A binder for this site on RuvA, the Holliday junction branch migration subunit from Bacillota, faced a problem of mixed chemistry. The helical surface placed valine, leucine and isoleucine close to glutamates, a lysine and arginines, so covering its nonpolar groups also meant approaching charges that are costly to take out of water.

The target sequence was: MYYYLKGTIVEQGENYIVIDVGGIGYQVLVMHPQDFPLFELVLVYVAHIVREDEEYFVGFKDLQEKKVFNQLISVKGIGPRTALTALRGISIDEFIACIQNEDIKRLKKLEGIGPKAASQIILDLKGSLSDFGVISSKTTKKTMNKNQEEAMQGLKVLGFKVKEIEECFERINDDSLTTEEYIRTGLRMLRK

The starting design, an 88-residue minibinder, was: SRRERHLRRIRRLAKILFPVLLDAGGPEIPASVKRRARRRYEAALDAKIRRMLDAAADNADEEERILRALVREIERIIRNLRRANANQ

A model of the two together, with the target as the first chain:
């Protein structure tokens, strides 16, 4: 049972990497090979897929990706290769948000995911992904722009909770401010 | 490089947070004192960040910790400036 592989990335393919661990090159199927820079020492979380006719690794940059993948393959009719293909077309955070917001239209656009599969994903996963989704999906009906994302990081390190900051940005209701303006306004609003 | 990207992100936020916190609440500090403090802070900032990054084994996970440490330092600087100006 393999949990991770730690080694040097020696090849990036179209949909895989090769990681050298102690002189052994493991081929690992990944969502985005560019997440694993060539010739760098990295730790890759893996799912070891074993079937009667095939055996392979699927790799992840962090445990959140691995857990989302494992949850997705638990859905009836969705196998590991289908899940990998689908998750290439959407970020993990957006995927979690789609489930929490029951966004069937977005899920249907994923390769290999039809209307029935999209509905089944939402039905099966909405409750089980809530722990991962609390960070991004609970309050996010709309995408934060880059300045808001940067301001979020600044306000978090000042001691405010993510939920408070998101509510603050919703009250501001202005997508055109600079990072500094979001932080200044957020501090003014949140200090009481 | 990865290290330089981390440095740029941390520096950018720290350079924003210093004047924001300096202007936020409490007794007013004269504008000339604020400008001098900001210049001094920014001049030392890159060396501080580089030392903190060099001490971190996992740079991606440490950006938030480094920023929190920098915020604590900023708050100390501001307290000291306010105390000094209250004695004028």
């Amino acid at each position: 049972m393999y949990y991770y592989l730690k080694g040097t990335i020696v090849e990036q393919g179209e949909n895989y990497i090769v990681i050298d661990v102690g002189g052994i090159g493991y081929q690992v199927l990944v969502m985005h090979p560019q997440d694993f820079p060539l010739f760098e020492l990295v730790l890759v979380y893996v799912a070891h897929i074993v079937r009667e006719d095939e055996e392979y690794f699927v790799g992840f940059k962090d445990l959140q990706e691995k857990k989302v993948f494992n949850q997705l393959i638990s859905v009836k009719g969705i196998g590991p290769r289908t899940a990998l293909t689908a998750l290439r077309g959407i970020s993990i955070d957006e995927f979690i948000a789609c489930i929490q917001n029951e966004d069937i239209k977005r899920l249907k656009k994923l390769e290999g995911i039809g209307p029935k599969a999209a509905s089944q994903i939402i039905l099966d996963l909405k409750g089980s992904l809530s722990d991962f989704g609390v960070i991004s999906s609970k309050t996010t009906k709309k995408t934060m722009n880059k300045n808001q994302e940067e301001a979020m990081q600044g306000l978090k390190v000042l001691g405010f909770k993510v939920k408070e900051i998101e509510e603050c940005f919703e009250r501001i209701n202005d997508d055109s401010l600079t990072t500094e303006e979001y932080i200044r306004t957020g501090l003014r609003m949140l200090r009481k | 490089s990865r290290r330089e990207r981390h440095l740029r992100r941390i520096r950018r936020l720290a350079k924003i947070l210093f004047p924001v916190l300096l202007d936020a609440g409490g007794p007013e500090i004269p504008a000339s004192v604020k400008r001098r403090a900001r210049r001094r802070y920014e001049a030392a900032l890159d060396a501080k960040i580089r030392r903190m990054l060099d001490a971190a084994a996992d740079n991606a996970d440490e950006e938030e910790r480094i920023l929190r440490a920098l915020v604590r330092e900023i708050e100390r600087i501001i307290r000291n400036l306010r105390r000094a100006n209250a004695n004028q």

All structures and changes in binding described here were computed, and none was measured at the bench. Each variant was built on the best design so far, called the working design, and compared with it. At the outset, the binder met the target through its helices 1 and 3.

The first variant carried Val20Trp in helix 1, where the binder's valine lay against target Glu180 and Arg184. The result was a large predicted loss. The binder could no longer be placed on the target with confidence, so no new contacts could be read. The bulky indole probably did not fit a space suited to valine.

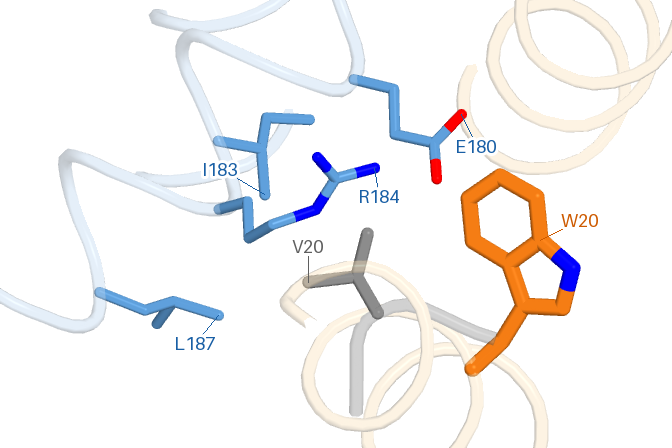
Val20Trp is shown with the old side chain in gray, the new one in orange, and target Glu180, Ile183, Arg184 and Leu187 in blue. The close-ups each come from a single predicted structure, whose polar contacts are dashed; only those that persist from model to model count as bonds in the text.

Asp23Leu replaced a helix 1 aspartate that rested on target Arg184 and formed a salt bridge with it. This variant scored far below the working design. Leucine found no lasting contact, which suggested that a useful charge pair had been given up for nothing.

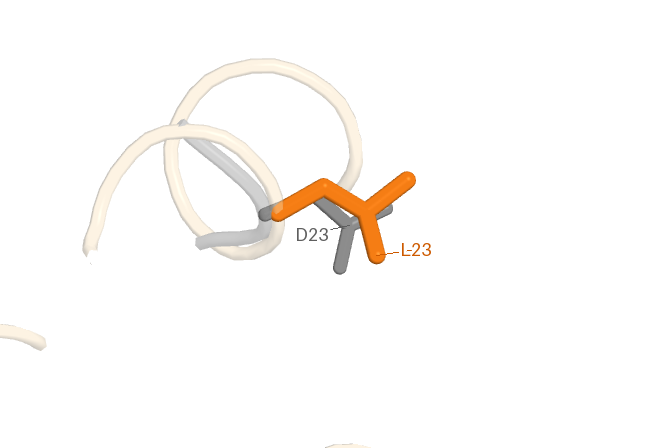
Asp23Leu is shown with the earlier binder laid onto the new pose and no target residue near enough to draw.

Leu13Val shortened a helix 1 side chain that covered target Gln153 and Gly154. Predicted affinity was much lower. Valine only grazed those residues and target Glu150. Glycine leaves a hollow on a helix surface, and leucine's extra reach was probably needed to fill it.

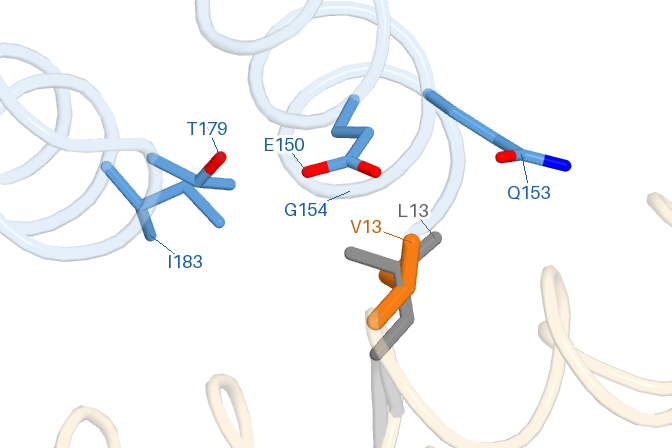
Leu13Val is shown with target Glu150, Gln153, Gly154, Thr179 and Ile183.

Ile16Gln and Asp23Glu came together in helix 1, where the isoleucine had contacted target Thr179 and Glu180 and the aspartate had paired with Arg184. The variant was predicted to bind far worse, and no reliable bound arrangement emerged. A polar amide at a packing position, a longer acid, or both could have been responsible.

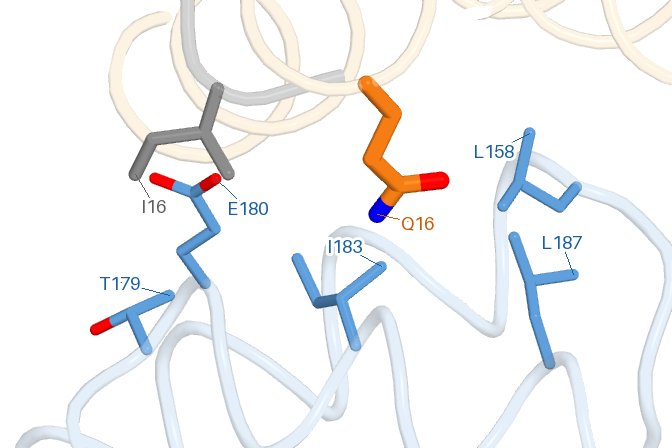
Ile16Gln is overlaid on the earlier design's pose, with target Leu158, Thr179, Glu180, Ile183 and Leu187.

Gly25Asp in helix 1 and Glu62Val in helix 3 changed two residues that had no consistent contact with the target. The pair gave a predicted gain, and both mutations entered the working design. Neither new residue engaged the target steadily, so the contacts did not explain the result. Replacing a flexible glycine may have steadied the binder, but neither mutation could be credited alone.

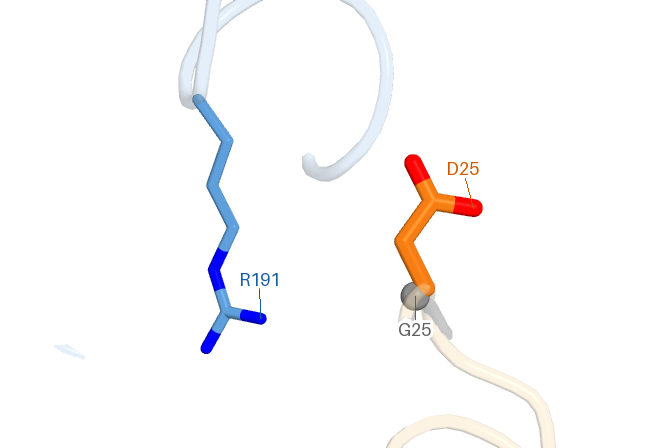
Gly25Asp is shown with target Arg191.

Leu67Pro and Arg68Leu altered neighbors in helix 3 that both leaned on target Val157. Together they were predicted to be severely damaging. Proline still met Val157, but the new leucine hardly reached it, and binder Leu13 lost a contact it had by then made with target Glu150. Proline lacks the backbone hydrogen that a helix uses for bonding and may have distorted helix 3, although losing the arginine could also have mattered.

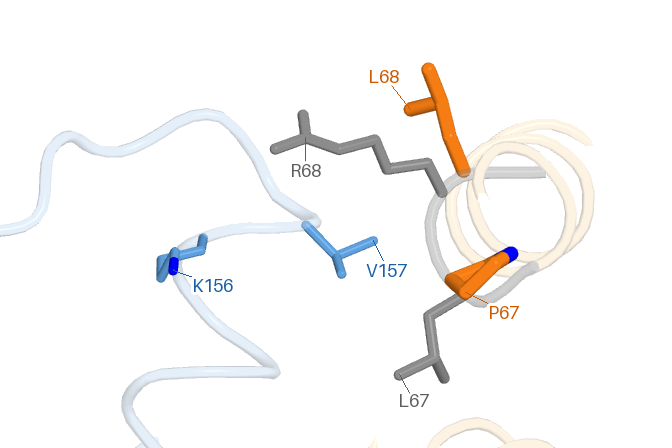
Leu67Pro and Arg68Leu are shown with target Lys156 and Val157.

Leu13Lys was combined with Glu75Arg in helix 3. The leucine had touched target Glu150, Gln153 and Gly154, while the glutamate had no regular partner on the target. The variant scored below the working design. Lys13 stayed against Glu150 and hydrogen-bonded to Gln153 but left Gly154, and Arg75 hydrogen-bonded to the backbone of target Leu158. The added polar bonds apparently did not repay the lost nonpolar cover over the glycine, though the two effects were not separated.

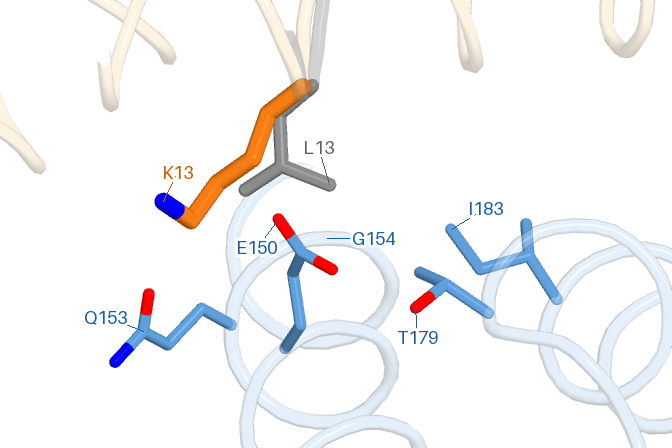
Leu13Lys is shown among target Glu150, Gln153, Gly154, Thr179 and Ile183.

Another variant joined Ile16Lys with Glu64Ala. The isoleucine had sat on target Thr179 and Glu180, and the helix 3 glutamate had brushed Lys156 and Val157. A large predicted loss followed. Lys16 kept the isoleucine's partners and added a salt bridge to target Glu150, while binder Leu13 lost its contact with that residue and Ala64 only skimmed Val157. Both variants that made position 16 polar fared badly, hinting at a need for a nonpolar side chain, but each carried a second mutation.

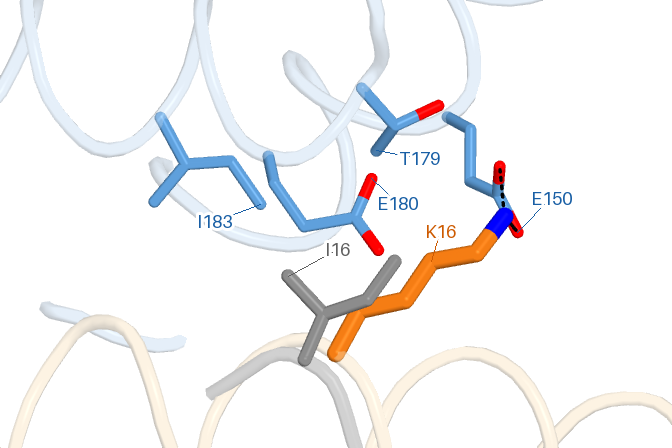
Ile16Lys is shown with target Glu150, Thr179, Glu180 and Ile183.

Pro19Ala replaced a helix 1 proline that lightly touched target Arg184. This variant was predicted to bind better and became the working design. Alanine itself made only glancing contact with target Glu180 and Arg184, but binder Leu17 now reached target Gly154. The benefit plausibly came from a more regular helix that seated the neighboring side chains better.

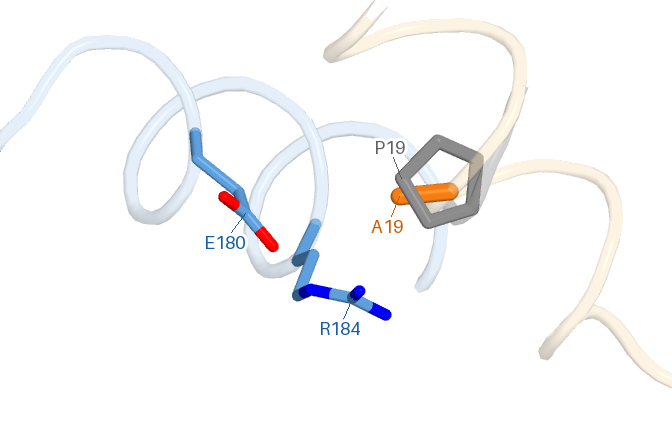
Pro19Ala is shown beside target Glu180 and Arg184.

Leu17Trp enlarged the helix 1 residue that nestled among target Gly154, Leu158 and Ile183. Predicted affinity was far lower. Tryptophan retained Gly154 and Leu158 but lost Ile183, as though its broad, rigid rings could not settle where leucine had.

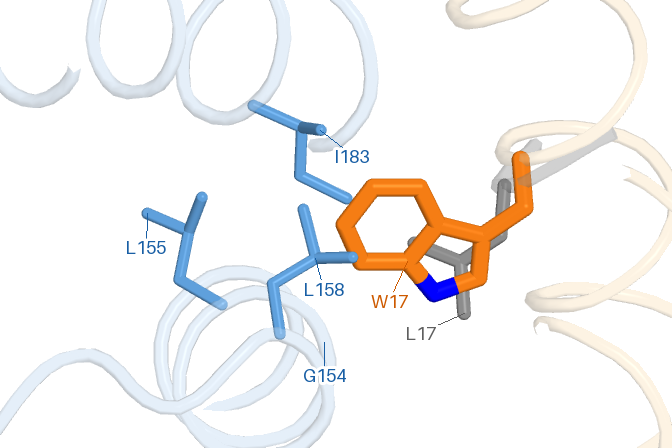
Leu17Trp is shown with target Gly154, Leu155, Leu158 and Ile183.

Glu64Gln removed the charge from the helix 3 residue at the fringe of target Lys156 and Val157. The mutation was predicted to be tolerated, with no clear change, and was not kept. Glutamine formed a hydrogen bond to the backbone of target Gln153. An exposed bond of this kind often just replaces one to water, which may explain why it added nothing.

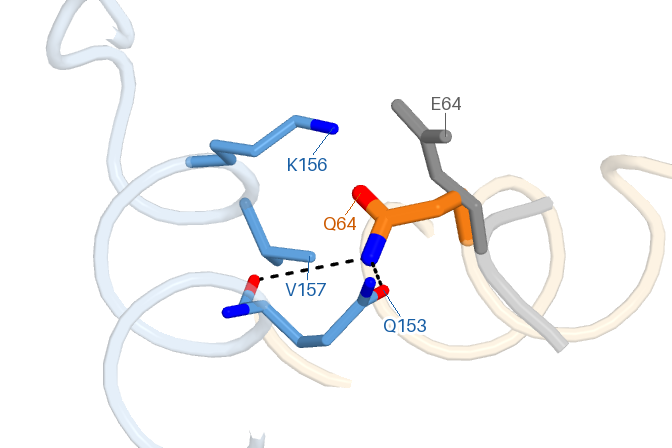
Glu64Gln is shown with target Gln153, Lys156 and Val157.

Ala19His put a larger, polar side chain where alanine had faintly contacted target Glu180 and Arg184. It scored about level with the working design, so alanine stayed. Histidine lay against Glu180 and hydrogen-bonded to it. The similar showing of such different residues suggested that the earlier gain had come mainly from removing proline.

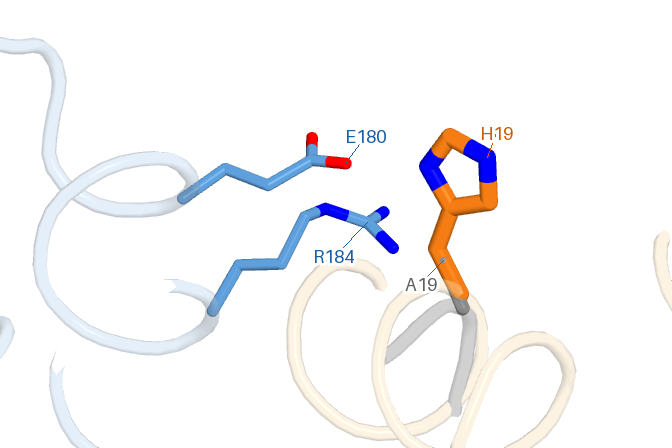
Ala19His is shown beside target Glu180 and Arg184.

Val20Tyr replaced the binder valine, which by this stage rested on target Ile183 and Arg184. The variant was predicted to bind much worse, and its position on the target was uncertain. Taken with the tryptophan result, this pointed to a space too tight for a large aromatic side chain.

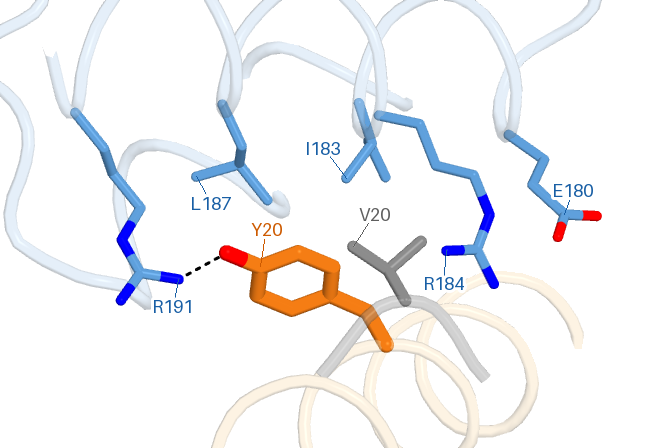
Val20Tyr is shown with target Glu180, Ile183, Arg184, Leu187 and Arg191.

Glu73Leu changed a helix 3 glutamate that made no sustained contact with the target. It was predicted to be advantageous and was carried forward. Leucine also stayed off the interface, but binder Asp25 gained a salt bridge to target Arg191. The effect seemed indirect, perhaps arising from better packing among the binder's own helices.

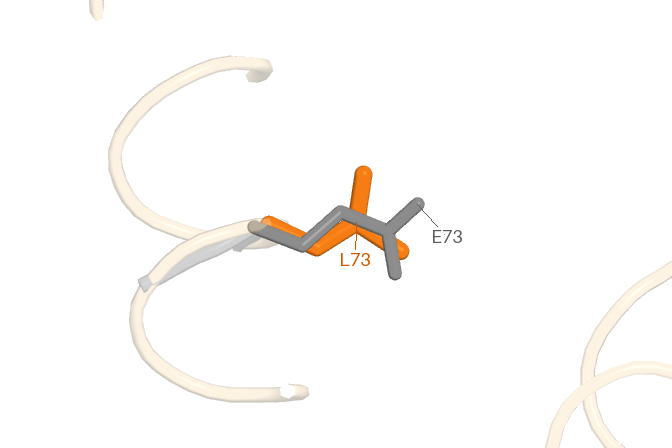
Glu73Leu is shown with the earlier binder laid onto the new pose and no target residue within drawing range.

Leu13Lys was then paired with Asp25Gln. The leucine had covered target Glu150, Gln153 and Gly154, and the aspartate had bridged to Arg191. This variant scored far below the working design. The binder shifted on the target, Gln25 found no stable partner, and binder Arg12 no longer packed against Glu150. Lys13 touched Glu150 and hydrogen-bonded to Gln153, but again left Gly154. Weakening two separate points along helix 1 probably compounded the damage.

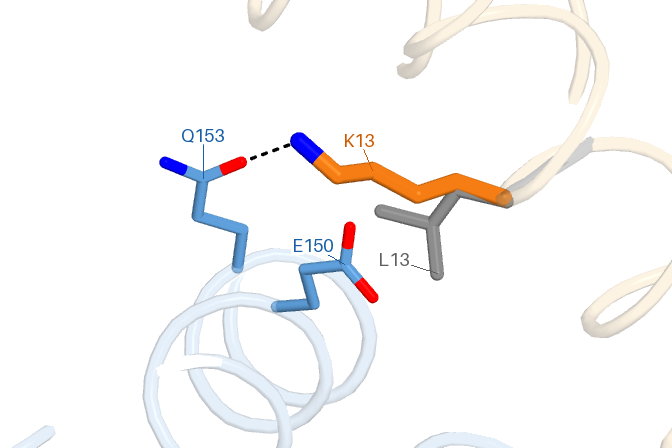
Leu13Lys is shown with target Glu150 and Gln153, with the earlier binder laid onto the new pose.

Leu17Phe exchanged the leucine lying on target Gly154, Leu158 and Ile183 for an aromatic residue. The predicted loss was large. Phenylalanine kept Gly154 and Leu158 and reached Val157, but gave up Ile183, which binder Ile16 now touched. Both aromatics tried here lost Ile183, so leucine's shape seemed to matter beyond its hydrophobicity.

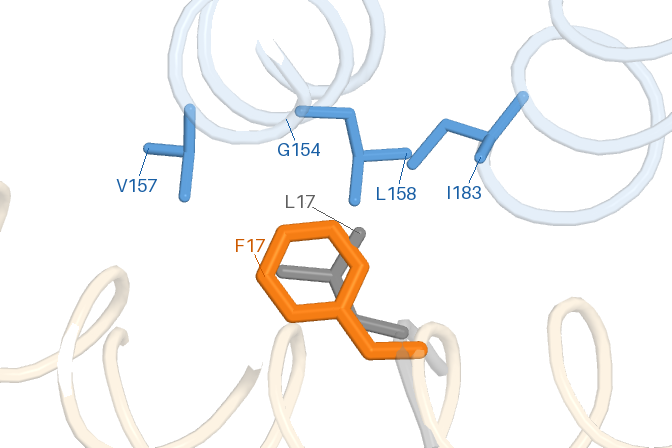
Leu17Phe is shown with target Gly154, Val157, Leu158 and Ile183.

Asp25Glu added one methylene to the binder acid that paired with target Arg191. Predicted affinity was lower, and aspartate was retained. Glutamate made no persistent contact despite carrying the same charge, suggesting that the salt bridge depended on side-chain length as well.

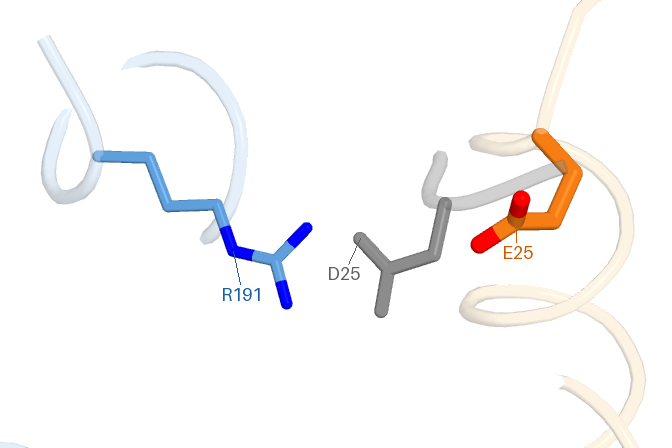
Asp25Glu is shown with target Arg191.

The best design overall carried Pro19Ala, Gly25Asp, Glu62Val and Glu73Leu. It had a confidently modelled interface and was predicted to bind far better than the starting design.

Its sequence was: SRRERHLRRIRRLAKILFAVLLDADGPEIPASVKRRARRRYEAALDAKIRRMLDAAADNADVEERILRALVRLIERIIRNLRRANANQ

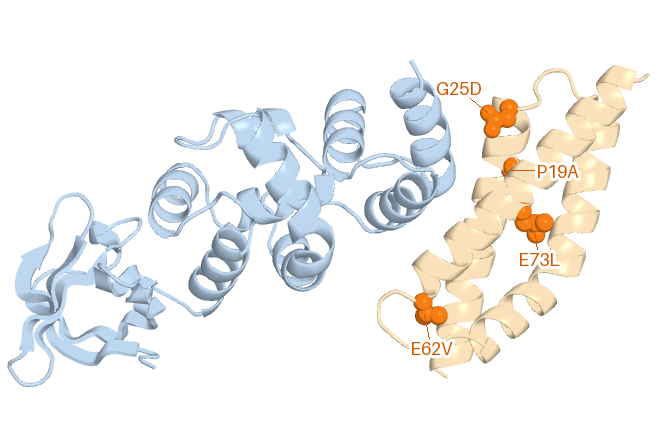
The final complex is shown with the target in pale blue, the binder in pale orange, and the side chains that differ from the start as orange spheres.

For this target, the predictions favored a closely fitted aliphatic stripe on binder helix 1. Leu13 and Leu17 covered target Gly154, with Leu17 also reaching Leu158 and Ile183. Binder Ile16 lay on Thr179 and Glu180, and a compact Val20 on Ile183 and Arg184. Binder Leu21 and Val71, neither of which was varied, met target Leu158, while binder Leu67 and Arg68 flanked Val157. Complementary charges bordered this stripe: binder Arg12, also unvaried, paired with target Glu150, and the short acids Asp23 and Asp25 paired with Arg184 and Arg191.

The predictions disfavored aromatics at binder positions 17 and 20, a shorter side chain at 13, and replacement of either aspartate. Variants with paired mutations also argued, less directly, against lysine at 13, polar residues at 16 and proline at 67. Position 19 did better without proline, and extra hydrogen bonds at the rim brought no clear benefit. The predicted gains came from leaving the central side chains intact and changing positions that had made little or no contact with the target.